Antibody Fv designs against a STAS domain-containing protein from Thiohalophilus sp.

Target sequence: MSVSSEQVNHGKECIIRIGDRLVYRLYREFRQAYTDCDPATELITVDLQNTRYIDSSALGMMLLLKKHARDNQRQIRMINVSDTILRAFEIVQLDTQFDISSSTTEKRQHAT

Starting Fv, with heavy (HC) and light (LC) chains each numbered sequentially: VH: EVQLVESGGGLIQPGGSLRLSCAASGLTISNYGMSWVRQAPGKGLEWVSVLHYDGGTNYAGSVKGRFTISRDNSKNTLYLQMNSLRAEDTAVYYCARSLFFFAFGVWGQGTTVTVSS VL: DIQMTQSPSSLSASVGDRVTITCRASQSVDGFVNWYQQKPGKAPKLLIYAADNLQSGVPSRFSGSGSGTDFTLTISSLQPEDFATYYCQQFDESFETTFGPGTKVDIK

The predicted pose of the binder on its target:
């Protein structure tokens, strides 16, 4: 499955794992992953360890996730962001709307 | 400079066919979602169709089965083939590029299609 | 198959007035509502995307808000160049999009 989720930290954190591509066809699956998080969720972590590609819709998906989190008093972080994906985020200033620099250090947890 | 220029509009009788073109410059259309949006005289905006960068398509219910969206990457041109035209298809037709999904950040100036006897 | 309504259908206001235009979807939508400005004889121009994000080059007097079924576009201090028709637009997971019927803003 290209999008999966896991509850951790006693239900307070929802980890959404993205596969090889985050593209427009995943909109429904990505939306369901964060709307179906445990009601106790305080932090949504998007794990991009295996992600090689994004399209422009990925930016839209992240904006919608940000609005969802704001409306439900949740925080967002992105982890394991490759240099290529980070550069794409920085070009469109998405990095200023998410806490990417304060997430766990990229790749050290998922060096596979 | 990014530009979209529509052409191919005109006067056609009901039941006729027409092909619209949208020539793009300053962007490569195969990298984006490209849409047709129409506006009947004195009316609001109506989305018609999208061609996604991967070749997938979607159509408004009012045109499904009659209209076909396509592109020619070597000419950097988007097309709308319109068959079985009806009076209610009379409109200015715009070509538009998405920032993402359906956020239309770049528009052409439109081409007019009139369907009347 | 989401229907969009806008209120009011038209309004007149003076330069400097605060103007609020509302858009309602027939079903709850994610915050993927966009706003466009269209002047007579011209193509639409994107103002706001994803409910509350200001498009590059759009004056800061424009802002958007809302969630669920109700969304608003606000012009904090109306200027003479803001005479236009304003459209909201929604997107859903069927990958179809719908525009609202439009709100005409006239300057007194």
């Amino acid at each position: 499955m290209s999008v999966s989720s896991e509850q951790v930290n006693h239900g307070k954190e929802c980890i959404i794992r993205i596969g090889d591509r985050l593209v427009y066809r995943l909109y429904r699956e990505f939306r369901q992953a964060y709307t179906d998080c445990d009601p106790a969720t305080e932090l949504i972590t998007v794990d991009l360890q295996n992600t090689r590609y994004i399209d422009s819709s990925a930016l839209g998906m992240m904006l919608l996730l940000k609005k969802h989190a704001r409306d439900n008093q949740r925080q967002i972080r992105m982890i394991n962001v490759s240099d290529t994906i980070l550069r794409a985020f920085e070009i469109v200033q998405l990095d200023t709307q998410f806490d990417i620099s304060s997430s766990t250090t990229e790749k050290r947890q998922h060096a596979t | 400079e990014v530009q979209l220029v529509e052409s191919g509009g005109g006067l056609i009788q009901p039941g006729g066919s027409l092909r619209l073109s949208c020539a793009a410059s300053g962007l490569t259309i195969s990298n984006y979602g490209m849409s047709w949006v129409r506006q009947a005289p004195g009316k609001g905006l109506e989305w018609v169709s999208v061609l996604h960068y991967d070749g997938g398509t979607n159509y408004a219910g009012s045109v499904k089965g009659r209209f076909t969206i396509s592109r020619d990457n070597s000419k950097n041109t988007l097309y709308l083939q319109m068959n079985s035209l009806r009076a209610e298809d009379t409109a200015v037709y715009y070509c538009a590029r998405s920032l993402f999904f359906f956020a239309f950040g770049v528009w052409g100036q439109g081409t007019t299609v009139t369907v009347s006897s | 198959d989401i229907q969009m309504t806008q209120s009011p259908s038209s309004l007149s206001a003076s330069v400097g007035d605060r103007v609020t235009i509302t858009c309602r979807a027939s079903q709850s939508v994610d915050g993927f509502v966009n706003w466009y400005q269209q002047k007579p004889g011209k193509a639409p121009k994107l103002l706001i995307y994803a409910a509350d994000n200001l498009q590059s080059g759009v004056p800061s007097r424009f802002s958007g808000s809302g969630s669920g079924t109700d969304f608003t576009l606000t012009i904090s201090s109306l200027q003479p160049e803001d005479f236009a028709t304003y459209y909201c637009q929604q997107f859903d997971e069927s990958f179809e999009t719908t525009f609202g019927p439009g709100t005409k803003v006239d300057i007194k």

All structures and binding changes were computational predictions, not laboratory measurements.

Round 1. Our read on HC p.His52Lys with LC p.Gly31Asp, p.Asp52Trp and p.Glu93Tyr was a large loss in predicted affinity. Originally, HC His52 packed on target Tyr24, while LC Asp52 and Glu93 formed salt bridges with target Arg70 and Arg28. The variant could not be placed reliably, perhaps because it lacked these acids. The starting design remained the running best.

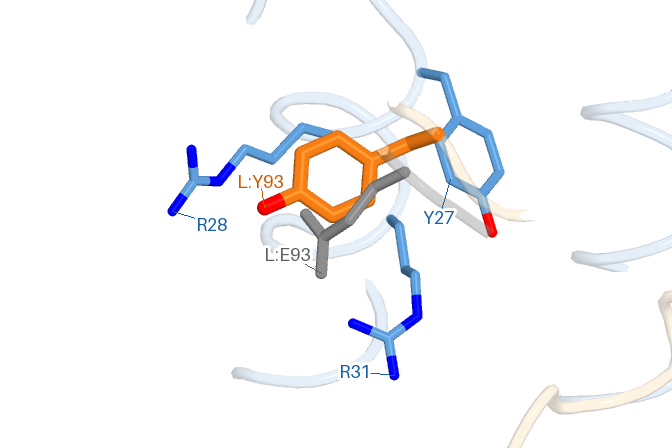
LC p.Glu93Tyr overlaid on the earlier pose near target Tyr27, Arg28 and Arg31, with the old side chain gray, the new orange and target residues blue. The close-ups each come from a single predicted structure, whose polar contacts are dashed; a bond that most other predictions lack is treated as absent in the text.

Round 2. With HC p.Phe101Tyr and LC p.Glu93Gln, predicted association seemed to deteriorate. HC Tyr101 kept Phe101's packing on target Tyr24, Tyr27, Gly60 and Met61, but not Ser57. Neutral LC Gln93 lost the salt bridge to target Arg28. Neither change was kept.

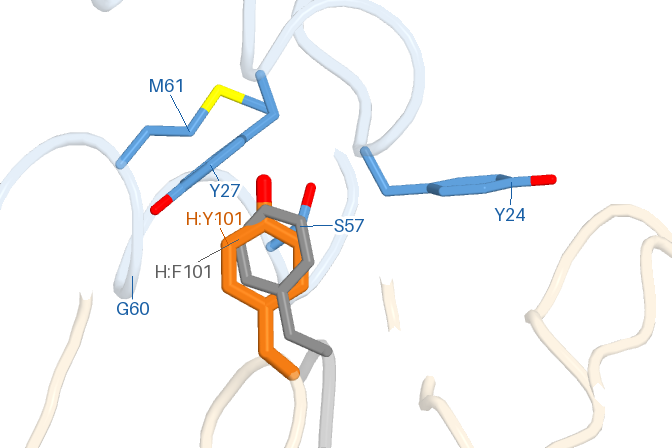
HC p.Phe101Tyr with target Tyr24, Tyr27, Ser57, Gly60 and Met61.

Round 3. HC p.His52Phe and p.Tyr53Glu with LC p.Phe32Leu and p.Phe95Leu were favorable for predicted binding. HC Tyr53 had hydrogen-bonded to target Asp55; Glu53 instead bonded to the side chain and backbone of target Ser56, possibly offsetting repulsion from Asp55. HC Phe52 and LC Leu95 still packed on target Tyr24, and LC Leu32 on target Leu64. All four changes entered the running best.

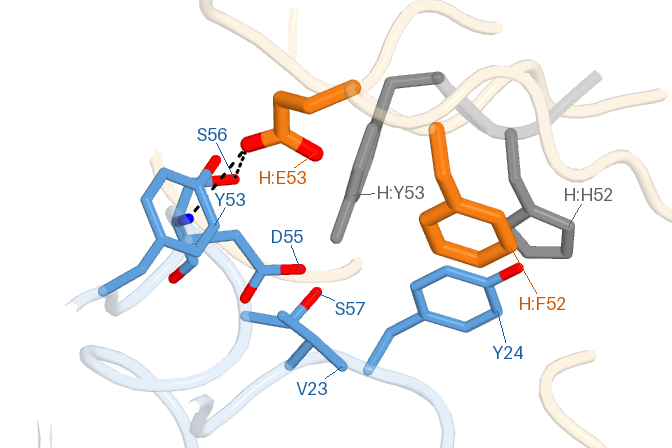
HC p.Tyr53Glu and p.His52Phe with target Tyr24, Asp55, Ser56 and Ser57.

Round 4. We read HC p.Gly33Asp, p.Ala103Val and p.Gly105Ala as a probable gain in predicted affinity. In CDR-H1, Asp33 hydrogen-bonded to target Ser57, as glycine had not; the other two made no lasting contact. The pose shifted, bonding HC Glu53 to target Tyr53 and HC Asp54 to the backbone of target Arg25, while LC Asp30 left target Arg31 for Arg70. This polar network may have helped, and all three changes were kept.

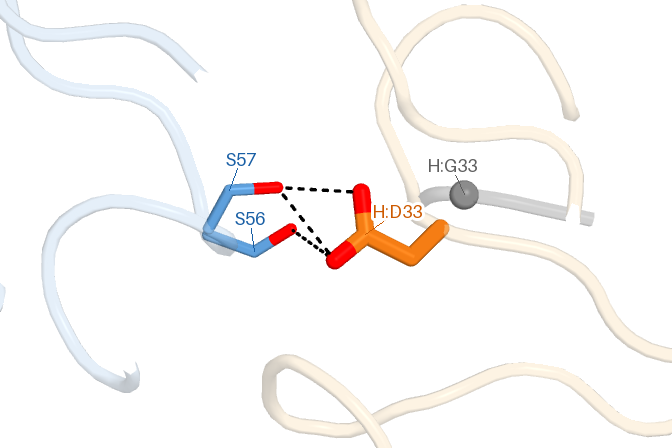
HC p.Gly33Asp with target Ser56 and Ser57.

Round 5. With HC p.Phe52Met, p.Gly56Glu and p.Phe101Tyr, modelled association appeared to weaken. HC Glu56 gained a salt bridge to target Arg25, but Met52 left target Tyr24, and Tyr101 lost target Gly60, Met61 and Leu64 as the pose moved. That largely nonpolar patch may disfavor a hydroxyl. The running best stood.

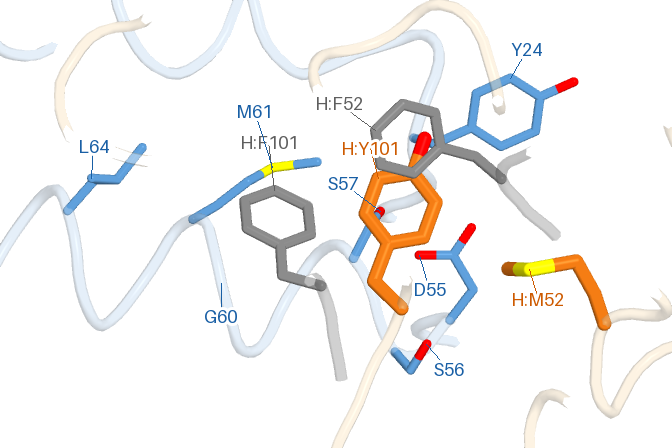
HC p.Phe101Tyr and p.Phe52Met with target Tyr24, Gly60, Met61 and Leu64.

Round 6. LC p.Val29Glu, p.Tyr49Leu and p.Leu54Thr were strongly unfavorable for predicted binding. Framework Tyr49 had packed on target Val92 and hydrogen-bonded to its backbone; the shorter, nonpolar Leu49 did neither. LC Thr54 lost a faint contact with target Gln93, and a new backbone bond between LC Glu29 and target Lys67 apparently did not compensate. The changes were dropped.

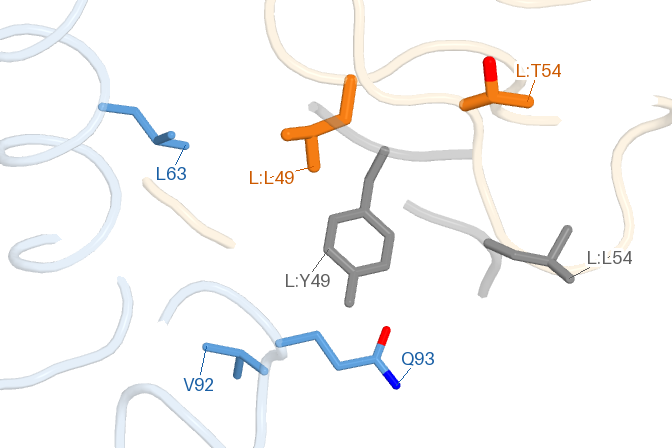
LC p.Tyr49Leu and p.Leu54Thr with target Leu63, Val92 and Gln93.

Round 7. Our reading of LC p.Ser28Arg, p.Asp30Asn, p.Phe91Tyr and p.Glu93His was a steep fall in predicted affinity. In a shifted pose, Asn30 lost the salt bridge to target Arg70, Arg28 the backbone bond to target Lys67, and Tyr91 the packing on target Leu64. His93 kept a backbone bond to target Tyr27. Making CDR-L1 more positive plausibly clashed with this basic surface. None was retained.

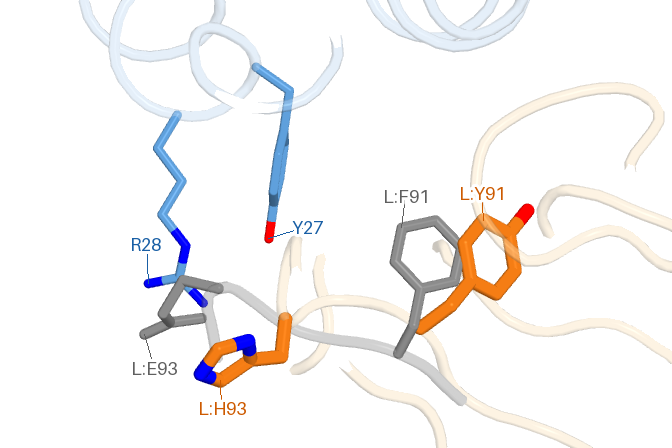
LC p.Glu93His and p.Phe91Tyr near target Tyr27 and Arg28, with the old binder overlaid on the new pose.

Round 8. With LC p.Val29Glu, p.Asp92Trp, p.Glu93Val and p.Leu95Met, predicted association seemed to decline. Glu29 again bonded to target Lys67 and Trp92 packed on target Leu64, but Val93 and Met95 both loosened from target Tyr27. The accompanying shift broke HC bonds to target Ser56 and Ser57, which may have outweighed the additions. The running best was unchanged.

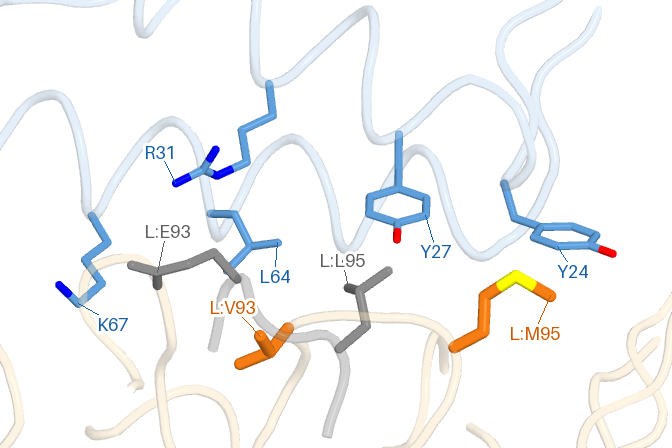
LC p.Glu93Val and p.Leu95Met with target Tyr24, Tyr27 and Arg31.

Round 9. The predicted effect of LC p.Val29Thr, p.Asp30Ser and p.Asp92Glu on binding was very unfavorable. Uncharged Ser30 only grazed the target, without the salt bridge to its Arg70, and Thr29 and Glu92 lost marginal contacts. The pose moved again, suggesting that LC Asp30 helped hold it. The variant was discarded.

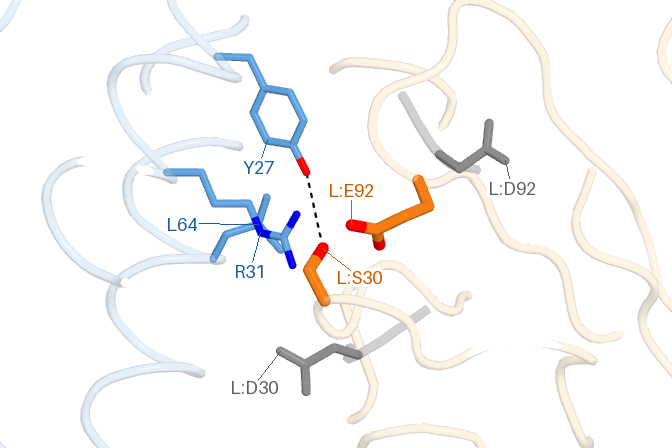
LC p.Asp30Ser and p.Asp92Glu near target Tyr27, Arg31 and Leu64, with the old binder overlaid on the new pose.

Round 10. We read LC p.Tyr49Glu, p.Ala50Met and p.Asp52Leu as a likely loss in predicted affinity. Met50 reached target Leu59, Gly60 and Leu63, while Leu52 stayed peripheral. Glu49 gave up the hold on target Val92, and HC Phe52 slid off target Tyr24, so the added packing apparently came at the expense of existing anchors. Nothing was carried forward.

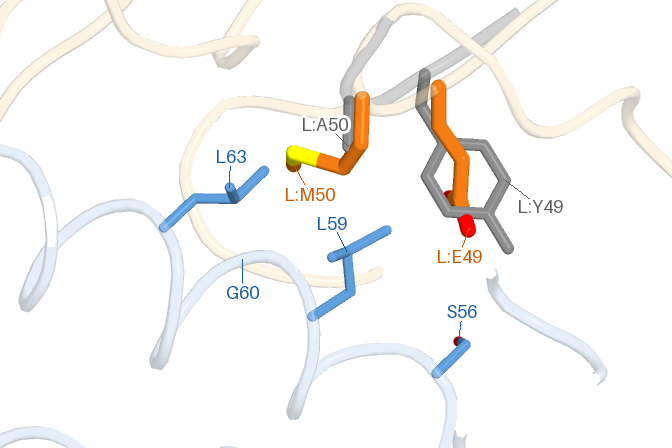
LC p.Ala50Met and p.Tyr49Glu near target Ser56, Leu59, Gly60 and Leu63, with the old binder overlaid on the new pose.

Round 11. With HC p.Gly33's replacement changed again (p.Asp33Lys), alongside HC p.Phe52Tyr and p.Leu99Lys and LC p.Ser28Thr, modelled association deteriorated sharply. HC Lys33 still bonded to target Ser57 and HC Tyr52 still packed on target Tyr24. However, HC Lys99 lost leucine's packing on target Val92, and LC Thr28 the bond to target Lys67. The added positive charge may have suited this arginine-rich face poorly. The running best stood.

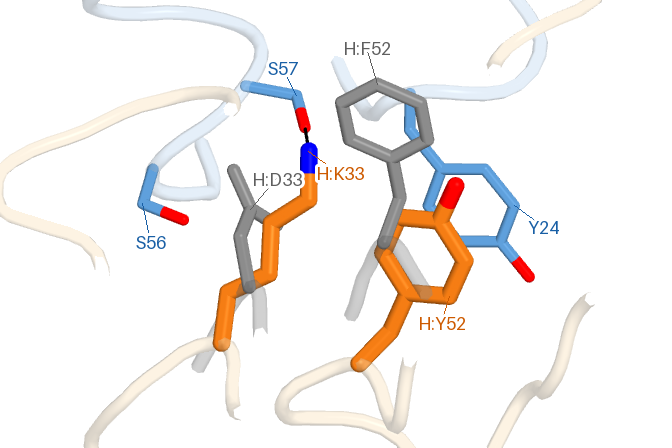
HC p.Asp33Lys and p.Phe52Tyr with target Tyr24, Ser56 and Ser57.

Round 12. HC p.Phe52Leu with LC p.Asp30Arg, p.Asn53Gln and p.Leu95Met was highly unfavorable for predicted binding. No dependable pose emerged, so new contacts were unknown. Reversing the charge of LC Asp30, which had sat against target Lys67 and Arg70, could have caused repulsion. The changes were dropped.

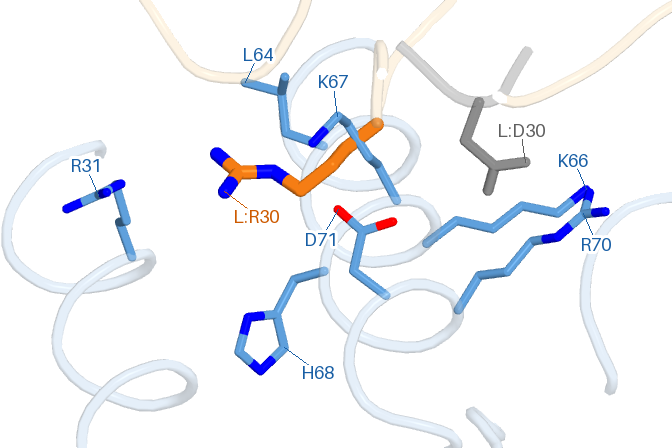
LC p.Asp30Arg overlaid on the earlier pose near target Lys66, Lys67 and Arg70.

Round 13. Our read on LC p.Val29Ile, p.Val33Leu and p.Glu96Thr was a probable rise in predicted affinity. Ile29 brushed target Lys67 as valine had, the other two made no persistent contact, and HC Leu99 lost its packing on target Val92. The contacts did not explain the gain. All three changes joined the running best.

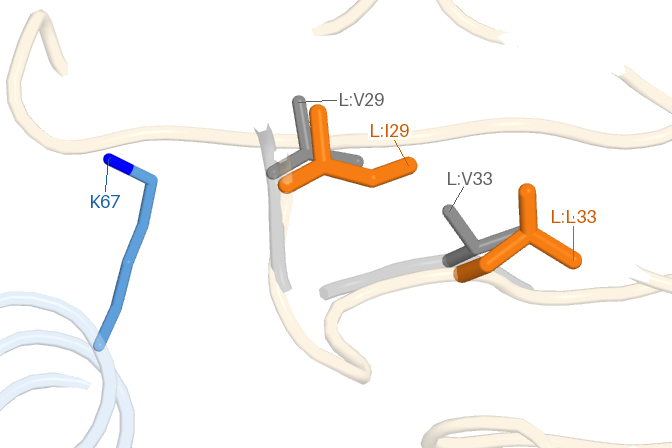
LC p.Val29Ile and p.Val33Leu with target Lys67.

Round 14. With LC p.Ser28Arg, p.Asp30Glu and p.Leu95Thr, predicted association seemed to worsen greatly. Glu30 kept its charge yet left target Lys67 and Arg70 for Arg31 in a shifted pose, hinting that side-chain length also mattered. LC Arg28 made no stable contact, and the smaller Thr95 lost packing on target Tyr24 and Tyr27. None was kept.

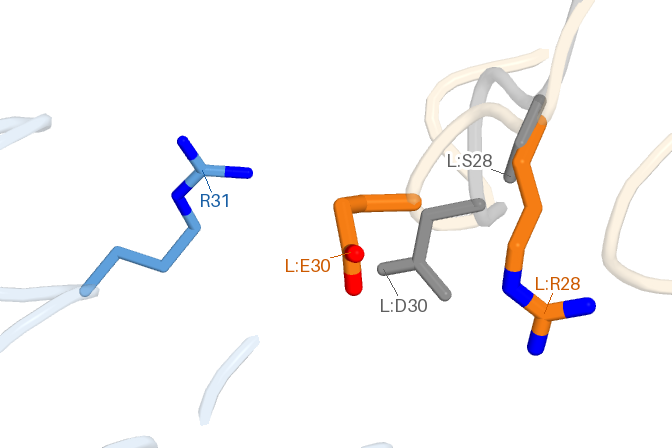
LC p.Asp30Glu and p.Ser28Arg near target Arg31, with the old binder overlaid on the new pose.

Round 15. HC p.Phe100Val with LC p.Asp30Tyr and p.Tyr49Phe was markedly unfavorable for predicted binding. In CDR-H3, Phe100 had covered target Ser56, Leu59, Gly60, Leu63, Val92 and Leu94; the smaller valine missed Ser56, Leu63 and Leu94. LC Tyr30 packed on target Arg70 without a salt bridge, and LC Phe49, lacking the hydroxyl, lost hydrogen bonds to target Val92 and Gln93. The variant was set aside.

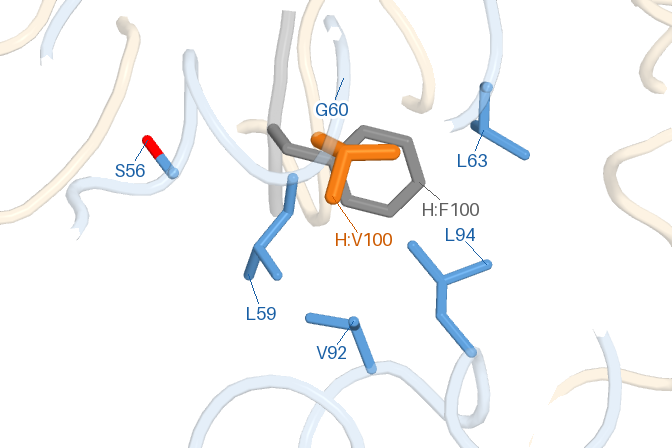
HC p.Phe100Val with target Ser56, Leu59, Gly60, Leu63, Val92 and Leu94.

Round 16. We read HC p.Phe52Lys, p.Glu53Asp and p.Phe101Gln with LC p.Leu95Ile as a large drop in predicted affinity. The binder adopted a different pose, with HC Lys52, HC Asp53 and LC Ile95 all disengaged. Polar HC Gln101 stayed by target Ser56 and Ser57 but lost Gly60, Met61 and Leu64. With so many anchors removed, no single change could be blamed. The running best stood.

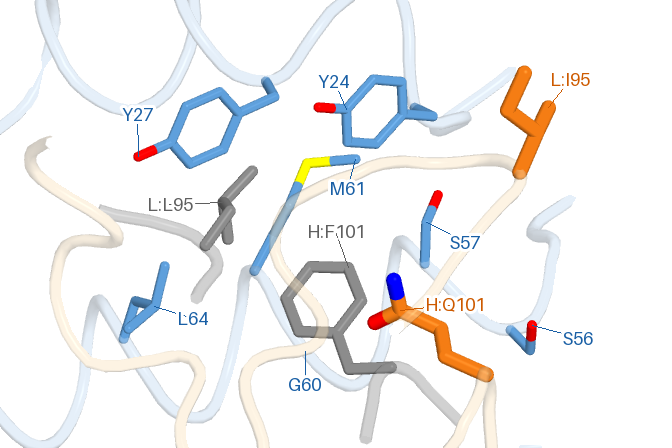
HC p.Phe101Gln and LC p.Leu95Ile with target Tyr24, Tyr27, Ser57, Met61 and Leu64.

Round 17. With HC p.Asn31Ser and p.Tyr32His, predicted association seemed to improve. Both original CDR-H1 residues had skimmed target Ser56, and neither replacement made lasting contact, leaving the gain unexplained. Both changes were kept.

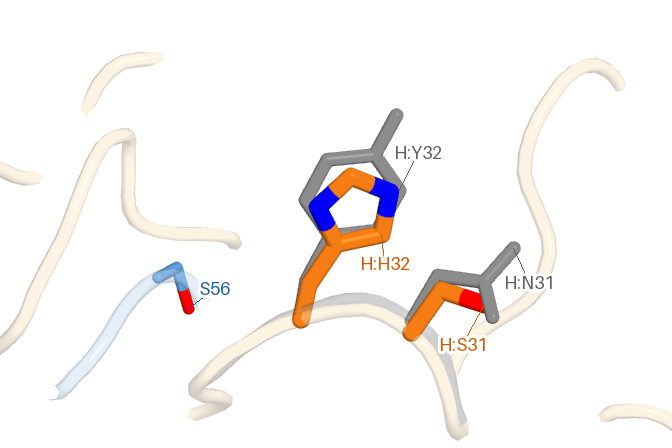
HC p.Tyr32His and p.Asn31Ser with target Ser56.

The best design combined the changes from rounds 3, 4, 13 and 17. Its modelled interface was confident, and it was predicted to bind far better than the starting Fv.

Final sequence: VH: EVQLVESGGGLIQPGGSLRLSCAASGLTISSHDMSWVRQAPGKGLEWVSVLFEDGGTNYAGSVKGRFTISRDNSKNTLYLQMNSLRAEDTAVYYCARSLFFFVFAVWGQGTTVTVSS VL: DIQMTQSPSSLSASVGDRVTITCRASQSIDGLLNWYQQKPGKAPKLLIYAADNLQSGVPSRFSGSGSGTDFTLTISSLQPEDFATYYCQQFDESLTTTFGPGTKVDIK

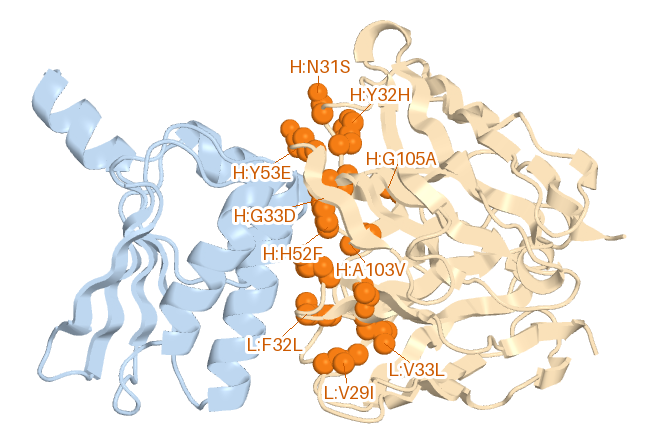
The final complex, with the target pale blue, the binder pale orange and side chains differing from the start as orange spheres.

Because changes came in groups, preferences at single positions remained inferences. The predictions favored a hydrophobic center, with HC Phe100 over target Leu59, Leu63, Val92 and Leu94, HC Phe101 over target Gly60, Met61 and Leu64, and LC Leu32 and Phe91 on target Leu63 and Leu64, respectively. Target Tyr24 suited the ring of HC Phe52 and, together with Tyr27, the nonpolar LC Leu95.

Around this center, the predictions favored acids. HC Asp33 bonded to target Ser57, HC Glu53 to target Tyr53 and Ser56, and HC Asp54 to the backbone of target Arg25, despite the nearby target Asp55. LC Asp30 paired with target Lys66 and Arg70, and LC Glu93 with target Lys67. LC Tyr49 supplied both a ring and a hydroxyl for target Val92.

The predictions disfavored variants that added lysine or arginine, shrank HC Phe100, made HC Phe101 more polar, or replaced LC Glu93, Tyr49 or Asp30, the last even with glutamate.